# Fitting a nanobody to a DUF5615 domain: a residue-by-residue account

The target is a DUF5615 domain-containing protein from Rubrobacteraceae, and the binder is a nanobody. Every pose and every change in binding described here comes from a structure-prediction model; none of it has been measured in the lab. Residues are numbered sequentially along each chain shown, not by an antibody scheme.

Target sequence: MRLILDAHVSGPVVGEALKREGHDIFAVDQRPDLEGLSDENLLALAVEEGRVLVTANVRHFLPLLRQMSVRGESHPGCILIPRSVRSEDFGAIINGTLKLLECTSQEDWIDRVAWIPK

Starting design: QVQLQESGGGLVQPGGSLRLSCAASGRTSGINPMSWFRQAPGKEREFVAVAYKGSGITFYADSVQGRFTVSRDDAKNTVYLQMNSLKPEDTAVYYCAIILPDYSGNLYTYWGQGTQVTVSS

The predicted pose of the binder on its target:
């Protein structure tokens, strides 16, 4: 699966663990040239690259997804980290992501939104 | 190919309620949001509501927020639109829609035939 991690999702821990499981990971926190990337531009990058977005910034991303629905536009999928899952709980994020991706294809994730379980 | 069939439209007085249904059949594999749009005579088709599968996420147009509720029964591949406190400006043909890839992998929007909702005294 091809994924993109929001800057607040650890590339060195979460990204590397997902890579070891065979996934193609774009980790924003590993790209100094993308420092300060807005949520709108991050979503646009995910769409352009066909990558499932992983983010804890739910409050900012939900309005963006709503605007896409209004315009009849598609997105490559989103995995949302709920507030009950702390950003430092790398195990919950890694295992939750792997469980959500299990037995799915990139095509299955078009316009899909799912929560990391906890 | 996928087919979408809306039902539940009709004539209702202002302040009344209607419940629309849209059932998807045929090629329904793949999990996508199911949406409602509407088109009044002489106007462009406009977004009404969308329900995401599994996540519980729903979005509404500002004009219907608080009056309409979208829900789905994923076992039946069916989306519902509960319309309360109906106003004459809600008069339109209501369409359900889904977006699926075609055989080339290009995304395509599939529309139902529509169901007429008329709110008139």
């Amino acid at each position: 699966m091809r994924l993109i991690l929001d800057a607040h999702v650890s590339g060195p821990v979460v990204g590397e663990a997902l890579k070891r499981e065979g996934h193609d990971i774009f980790a924003v926190d590993q790209r100094p040239d993308l420092e300060g990337l807005s949520d709108e531009n991050l979503l646009a990058l995910a769409v352009e690259e066909g990558r499932v977005l992983v983010t804890a910034n739910v409050r900012h991303f939900l309005p963006l997804l709503r605007q896409m629905s209004v315009r009849g536009e598609s997105h490559p999928g989103c995995i949302l980290i709920p507030r009950s899952v702390r950003s430092e709980d790398f195990g919950a994020i890694i295992n939750g992501t792997l469980k959500l991706l299990e037995c799915t294809s990139q095509e299955d994730w078009i316009d899909r939104v799912a929560w990391i379980p906890k | 190919q996928v087919q979408l069939q809306e039902s539940g439209g009709g004539l209702v007085q202002p302040g009344g309620s209607l419940r629309l249904s849209c059932a998807a059949s045929g090629r329904t594999s793949g999990i996508n949001p199911m949406s409602w749009f509407r088109q009044a005579p002489g106007k462009e088709r406009e977004f009404v509501a969308v329900a995401y599968k599994g996540s519980g996420i729903t979005f509404y147009a500002d004009s219907v927020q608080g009056r309409f509720t979208v829900s789905r029964d994923d076992a039946k591949n069916t989306v519902y639109l509960q319309m309360n406190s109906l106003k004459p400006e809600d008069t339109a043909v209501y369409y359900c829609a889904i977006i699926l890839p075609d055989y080339s992998g290009n995304l395509y929007t599939y529309w139902g035939q529509g169901t007429q909702v008329t709110v008139s005294s």

In its predicted pose, the starting nanobody lies across a surface built from a helix, neighboring strands and loops of the target. CDR2 covers much of the greasy part. The binder's Ile57 sits against the target's Leu62 and Val113, and Phe59 rests on Leu62, Leu65 and Arg66. Tyr52 hydrogen-bonds to the target's His75 and touches Val113, while the backbone of Ser55 hydrogen-bonds to Trp115.

Framework residues extend this patch. The binder's Phe47 lies on the target's Ser69 and Val70, the backbone of Tyr60 hydrogen-bonds to Arg66, and Asp62 forms a salt bridge with that same arginine. On the other side, Pro33 in CDR1 meets the target's Asp111, while Pro101 and Leu107 in CDR3 meet Glu107 and Ile110.

## Arginine in place of Ser55, valine in place of Ile57

If arginine replaces Ser55 and valine replaces Ile57, predicted binding is likely to be far poorer. In the starting design, Ser55 uses its backbone to hydrogen-bond to the target's Trp115, and Ile57 fills space beside Leu62 and Val113. The model finds no convincing placement for the double mutant. Arginine is much larger than serine and may not fit so close to the target, but the two swaps come together and neither can be blamed alone. The starting design remains the running best.

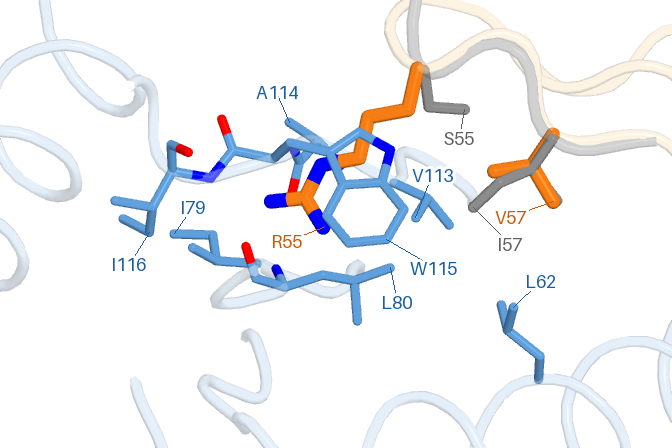
Arginine in place of Ser55 and valine in place of Ile57, laid onto the earlier design's pose, with old side chains gray, new ones orange, and the target's Leu62, Ile79, Leu80, Val113, Ala114, Trp115 and Ile116 blue. Each close-up shows one of several predicted models, with close polar atoms joined by dashes; some don't hold up in repeat predictions, and the text doesn't count them.

## Phenylalanine in place of Ser29

Phenylalanine in place of Ser29 is likely an improvement, by the model's prediction. Position 29 is in CDR1, and neither the old serine nor the new phenylalanine makes a lasting contact with the target. The visible change is nearby, where the binder's Ile31 now rests against the target's Arg112. That contact may contribute, but the contacts don't show how Phe29 brings it about. This mutant becomes the running best, so Phe29 is carried forward.

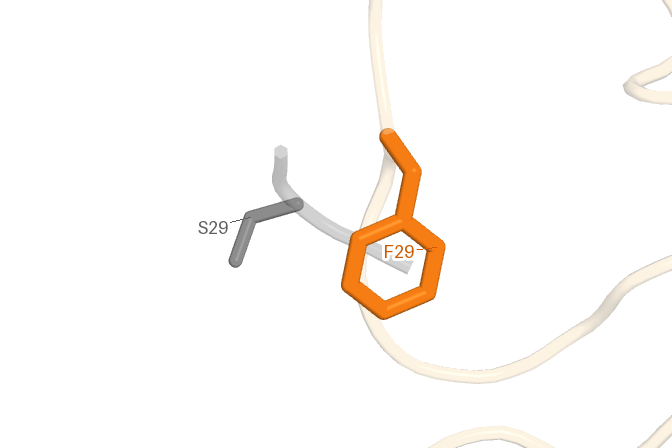
Phenylalanine in place of Ser29, with no target residue close enough to be drawn.

## Phenylalanine in place of Ile99

Against the running best, phenylalanine in place of Ile99 likely loses on binding, and the predicted loss is large. Ile99 is a CDR3 residue that only grazes the target's Gly72, Glu73, Ser74 and Asp111. With phenylalanine there, the model no longer settles on a reliable pose. The aromatic ring is bulkier than isoleucine's side chain, and may be hard to accommodate among the neighbors it has in this design. Ile99 stays.

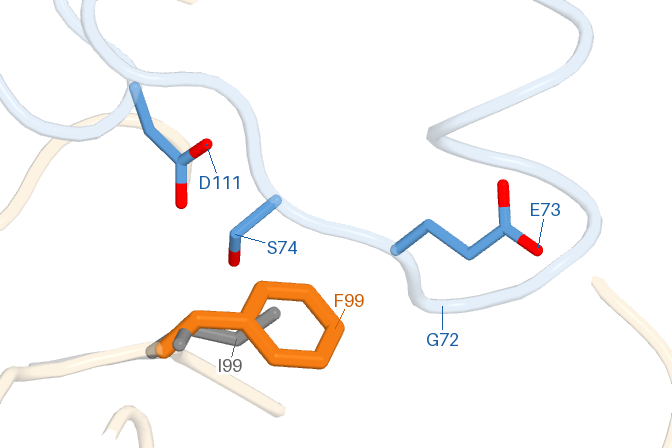
Phenylalanine in place of Ile99, with the target's Gly72, Glu73, Ser74 and Asp111 drawn.

## Arginine in place of Thr109

Binding is evaluated for arginine in place of Thr109, a swap predicted to hurt it badly. Thr109 lies in CDR3 and has no lasting contact with the target, so there is no obvious interaction to lose. Even so, the mutant has no dependable predicted pose. Arginine is longer and positively charged, but the contacts don't explain why it should be so disruptive here. The running best keeps Thr109.

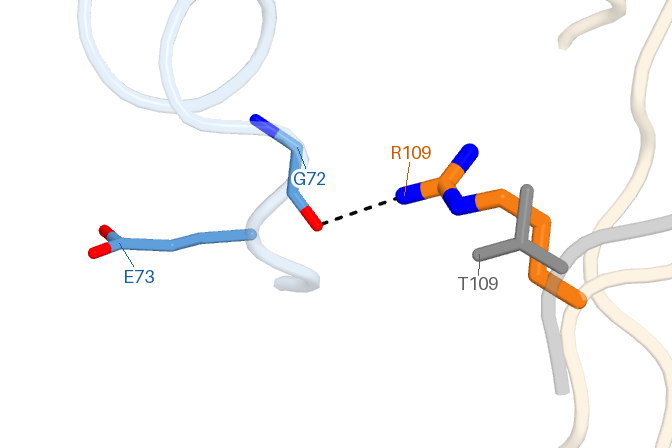
Arginine in place of Thr109, with the target's Gly72 and Glu73 drawn.

## Leucine in place of Pro101

Leucine in place of Pro101 is instructive because it is predicted to impair binding severely. Pro101, in CDR3, sits against the target's Glu107. Leucine is also nonpolar, yet the model cannot place this mutant with confidence. Its larger side chain may not fit where the compact proline does, which would mean that greasiness alone is not enough at this position. The swap is dropped.

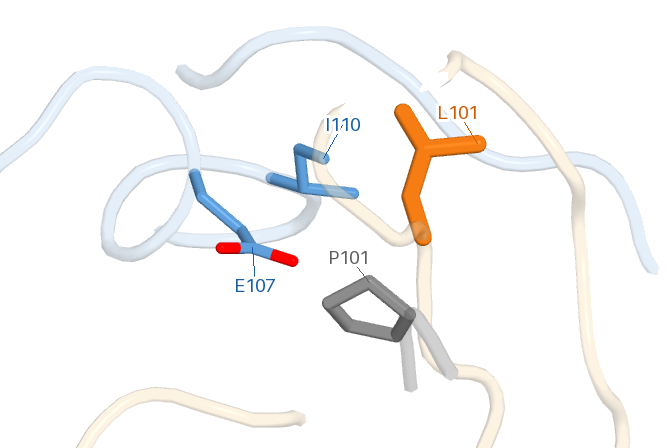
Leucine in place of Pro101, laid onto the earlier design's pose, with the target's Glu107 and Ile110 drawn.

## Phenylalanine in place of Ile99, leucine in place of Pro101

If phenylalanine replaces Ile99 while leucine replaces Pro101, binding is again likely to be far poorer, according to the prediction. Ile99 lightly touches the target's Gly72, Glu73, Ser74 and Asp111, and Pro101 meets Glu107. No trustworthy pose emerges for the pair. Each swap also fares far worse alone, so the added bulk of one evidently does not compensate for that of the other. The running best is unchanged.

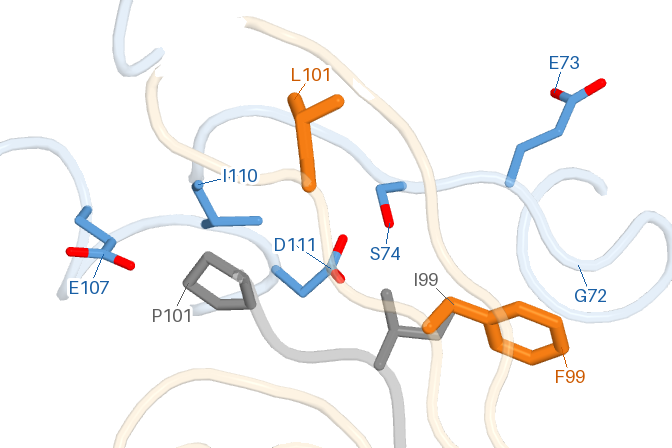
Phenylalanine in place of Ile99 and leucine in place of Pro101, with the target's Gly72, Glu73, Ser74, Glu107, Ile110 and Asp111 drawn.

## Serine in place of Pro101

Serine in place of Pro101 is likely a setback, with a plain drop in predicted binding. This mutant does keep a readable pose. Where Pro101 rests firmly against the target's Glu107, Ser101 makes only glancing contact with Glu107 and Ile110, and the binder's Ile31 loses its hold on Arg112. Serine is smaller and more polar than proline, so it probably offers less nonpolar surface to the target. Pro101 is retained.

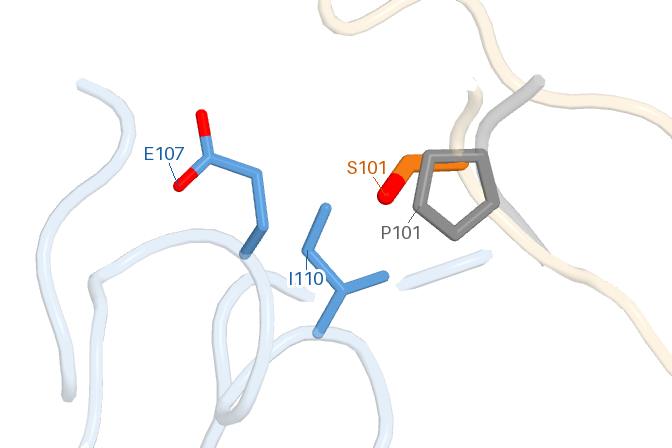
Serine in place of Pro101, with the target's Glu107 and Ile110 drawn.

## Phenylalanine in place of Tyr52, glutamate in place of Ser55

Against the running best, phenylalanine in place of Tyr52 together with glutamate in place of Ser55 likely loses on binding by a wide margin. Tyr52 hydrogen-bonds to the target's His75 and touches Val113. Ser55 also touches Val113, and its backbone hydrogen-bonds to Trp115. The model gives no firm pose for the double mutant. Phenylalanine lacks the hydroxyl group that lets tyrosine's side chain hydrogen-bond, a likely handicap, though this pairing leaves glutamate's share unknown. Neither swap is kept.

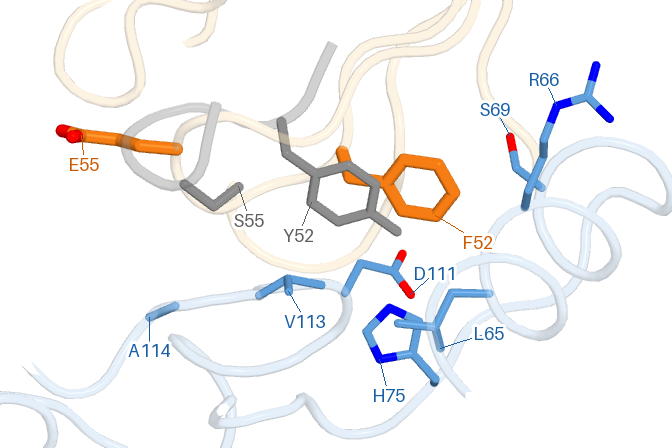
Phenylalanine in place of Tyr52 and glutamate in place of Ser55, with the target's Leu65, Arg66, Ser69, His75, Asp111, Val113 and Ala114 drawn.

## Tryptophan in place of Tyr52, leucine in place of Gly105

Binding is evaluated for tryptophan in place of Tyr52 with leucine in place of Gly105, a combination predicted to hurt it greatly. Tyr52 bridges to the target's His75 and Val113, whereas Gly105, in CDR3, just brushes Glu107. The mutant's pose is too uncertain to interpret. Tryptophan is aromatic but has no tyrosine hydroxyl, so the link to His75 may be lost. Leucine is also far bulkier than glycine, and the two effects cannot be separated. The running best stands.

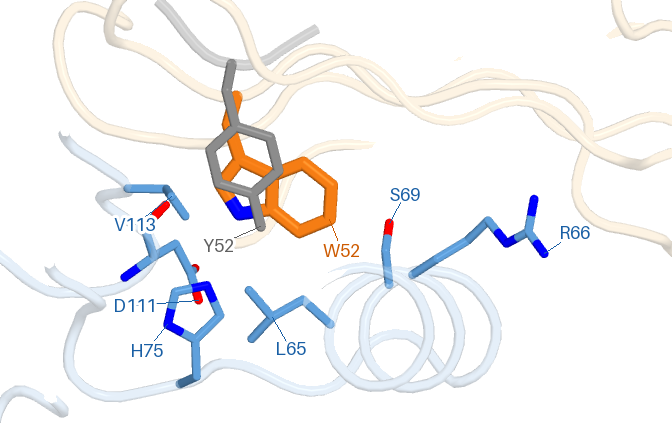
Tryptophan in place of Tyr52, with the target's Leu65, Arg66, Ser69, His75, Asp111 and Val113 drawn.

## Aspartate in place of Pro33, tyrosine in place of Gly105

Aspartate in place of Pro33 with tyrosine in place of Gly105 deserves attention because it is predicted to impair binding strongly. Pro33 lies against the target's Asp111, and Gly105 is at the edge of Glu107. With both replaced, the model offers no reliable arrangement. Aspartate puts a negative charge beside the already negative Asp111, which probably causes repulsion, but the large tyrosine at 105 could equally be at fault. Both original residues stay.

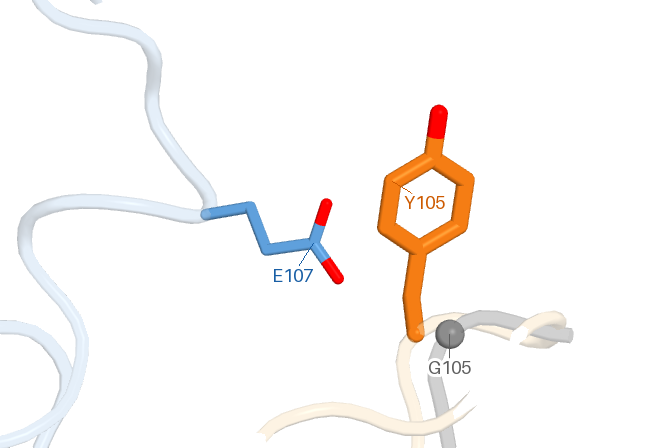
Tyrosine in place of Gly105, laid onto the earlier design's pose, with the target's Glu107 drawn.

## Arginine in place of Pro101

If arginine replaces Pro101, predicted binding is likely to be much poorer. Pro101 touches the target's Glu107, so a positive charge might look attractive here. The model nevertheless finds no solid pose for the mutant. Arginine's long, polar side chain is a poor substitute for a compact nonpolar one, and any attraction to Glu107 evidently does not make up for that. Pro101 remains in the running best.

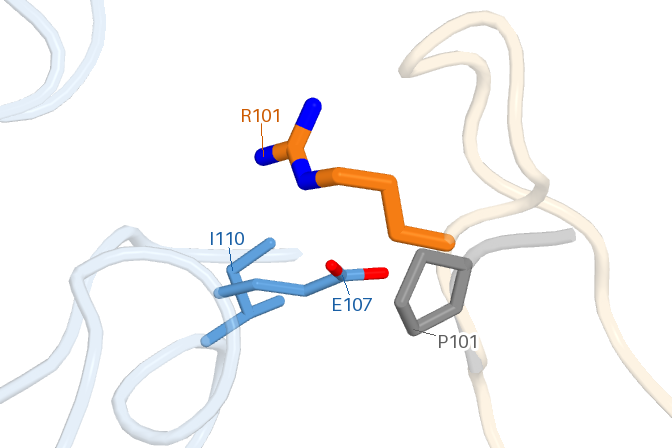
Arginine in place of Pro101, with the target's Glu107 and Ile110 drawn.

## Tyrosine in place of Ile57

Tyrosine in place of Ile57 is likely a setback, and a large one in the prediction. Ile57 is a CDR2 residue set against the target's Leu62 and Val113, both nonpolar. The tyrosine mutant has no pose the model can support. Tyrosine is larger and carries a polar hydroxyl, so it may be too big for the space isoleucine fills. The running best keeps Ile57.

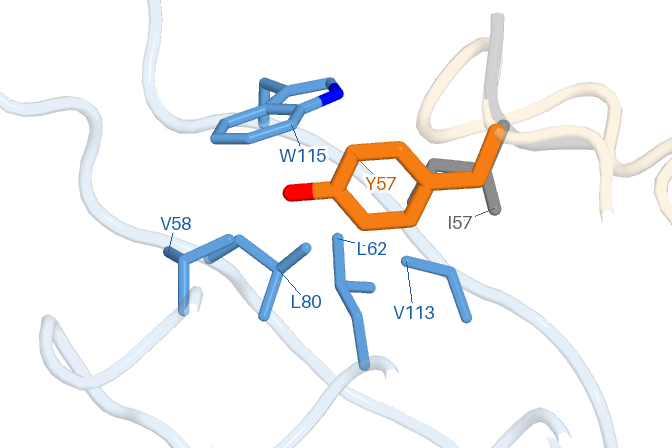
Tyrosine in place of Ile57, laid onto the earlier design's pose, with the target's Val58, Leu62, Leu80, Val113 and Trp115 drawn.

## Phenylalanine in place of Tyr52

Against the running best, phenylalanine in place of Tyr52 likely loses on binding, again by a large predicted margin. This mutant tests the swap on its own. Tyr52 hydrogen-bonds to the target's His75 and touches Val113. Phenylalanine keeps the aromatic ring but not the hydroxyl, and the confident pose disappears. The inference is that the polar link to His75 matters, not just the ring. Tyr52 stays.

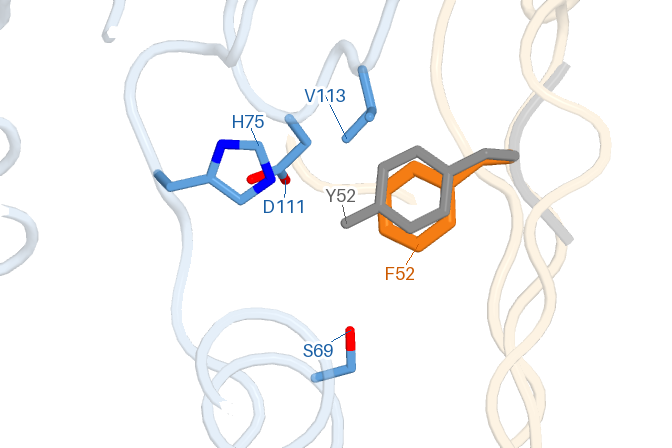
Phenylalanine in place of Tyr52, with the target's Ser69, His75, Asp111 and Val113 drawn.

## Lysine in place of Pro33, phenylalanine in place of Ile99

Binding is evaluated for lysine in place of Pro33 with phenylalanine in place of Ile99, a pair predicted to help it. Pro33 only rests against the target's Asp111. Lys33 keeps that contact, adds a salt bridge with Asp111, and hydrogen-bonds to the backbone of Glu73. Phe99 now sits on Gly72, where Ile99 merely grazed the surface.

The binder's Asn32 also joins in, hydrogen-bonding to the backbone of Asp108 and to Arg112 and touching Asp111, while Ile31 gives up Arg112. Lysine's positive charge suits the negative Asp111, a plausible part of the gain. Phe99 fares far worse beside Pro33, so its value appears to depend on what occupies position 33; lysine without Phe99 is untested. Both swaps enter the running best.

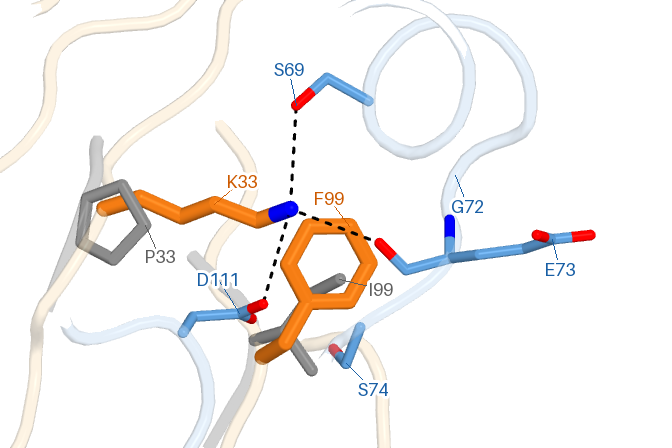
Lysine in place of Pro33 and phenylalanine in place of Ile99, with the target's Ser69, Gly72, Glu73, Ser74 and Asp111 drawn.

## Tyrosine in place of Lys33, tryptophan in place of Phe59

Tyrosine in place of Lys33 with tryptophan in place of Phe59 is informative because it is predicted to impair binding heavily. Lys33 holds the target's Asp111 and the backbone of Glu73, and Phe59 covers Leu62, Leu65 and Arg66. The double mutant has no credible pose. Tryptophan is larger than phenylalanine and may not fit on that patch, but the change at 33 comes with it, so the cause stays open. The running best keeps Lys33 and Phe59.

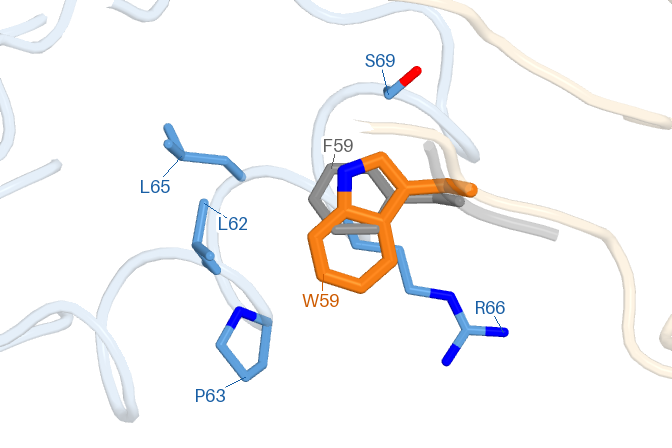
Tryptophan in place of Phe59, with the target's Leu62, Pro63, Leu65, Arg66 and Ser69 drawn.

## Alanine in place of Lys33

If alanine replaces Lys33, predicted binding is likely to be comparable. The small alanine still touches the target's Asp111 but cannot form the salt bridge or the hydrogen bond to Glu73's backbone. Other binder residues gain contacts: Phe37 reaches Gly72, Ile57 reaches Trp115, and Phe99 adds Glu73. These nonpolar contacts may offset the lost polar ones. With no predicted advantage, alanine is not adopted, and Lys33 stays.

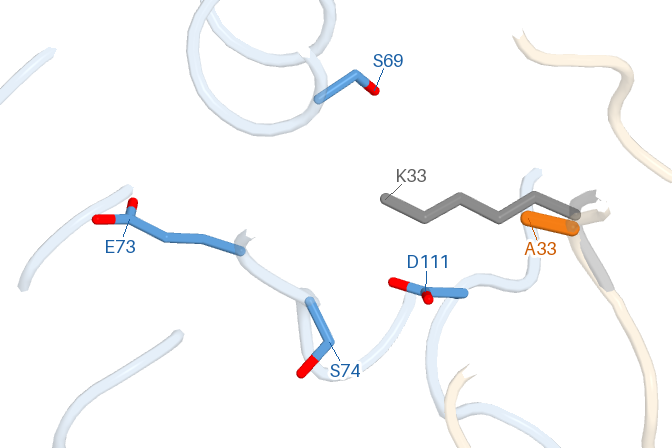
Alanine in place of Lys33, with the target's Ser69, Glu73, Ser74 and Asp111 drawn.

## The best design

The best design carries phenylalanine at 29, lysine at 33 and phenylalanine at 99. It is predicted to bind far better than the starting design, and its modelled interface is confident.

Final design: QVQLQESGGGLVQPGGSLRLSCAASGRTFGINKMSWFRQAPGKEREFVAVAYKGSGITFYADSVQGRFTVSRDDAKNTVYLQMNSLKPEDTAVYYCAIFLPDYSGNLYTYWGQGTQVTVSS

The original CDR2 and framework contacts largely persist. Around them, the binder's Asn32 and Lys33 engage the loop containing the target's Asp111, Phe99 covers Gly72, and Pro101 touches both Glu107 and Ile110.

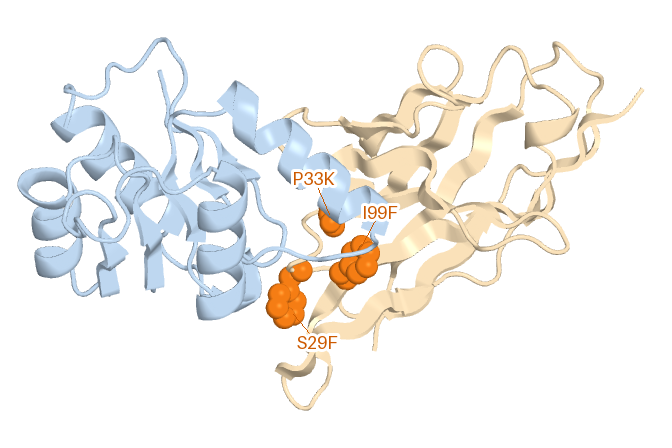
The whole final complex, with the target pale blue, the binder pale orange, and the side chains that differ from the start shown as orange spheres.

## What this target wants from a binder

The predictions favor a nonpolar CDR2 surface over the target's Leu62, Leu65 and Val113, with one well-placed polar group. At position 57, isoleucine is the safe choice: tyrosine fares far worse alone, while valine is tested only alongside another swap. Phe59 covers the helix, and its one replacement, tryptophan, also comes in a failed pair. Position 52 calls for tyrosine, since phenylalanine alone loses heavily and tryptophan fails in combination. Both lack the hydroxyl that can reach His75.

At position 101, the predictions favor proline. Leucine, arginine and serine all do worse, so neither extra bulk, nor positive charge, nor a small polar group replaces its compact nonpolar shape.

Positions 33 and 99 are best considered together. Phenylalanine at 99 is predicted to work with lysine or alanine at 33, but not with proline. Lysine suits the target's Asp111, yet alanine's tie suggests its charge is not essential. Aspartate and tyrosine at 33 appear only in failed pairs; a negative charge facing Asp111 still looks unwise.

Some cautions rest on thinner evidence. Large or charged residues at 55, and bulky ones at 105, fail only in company, so keeping serine and glycine is prudent rather than proven. Arginine at 109 is best avoided and phenylalanine at 29 is favored, though direct contacts explain neither. The binder's Phe47, Tyr60, Asp62 and Leu107 also line the modelled interface, but no swap tests them; the sensible default is to leave them in place.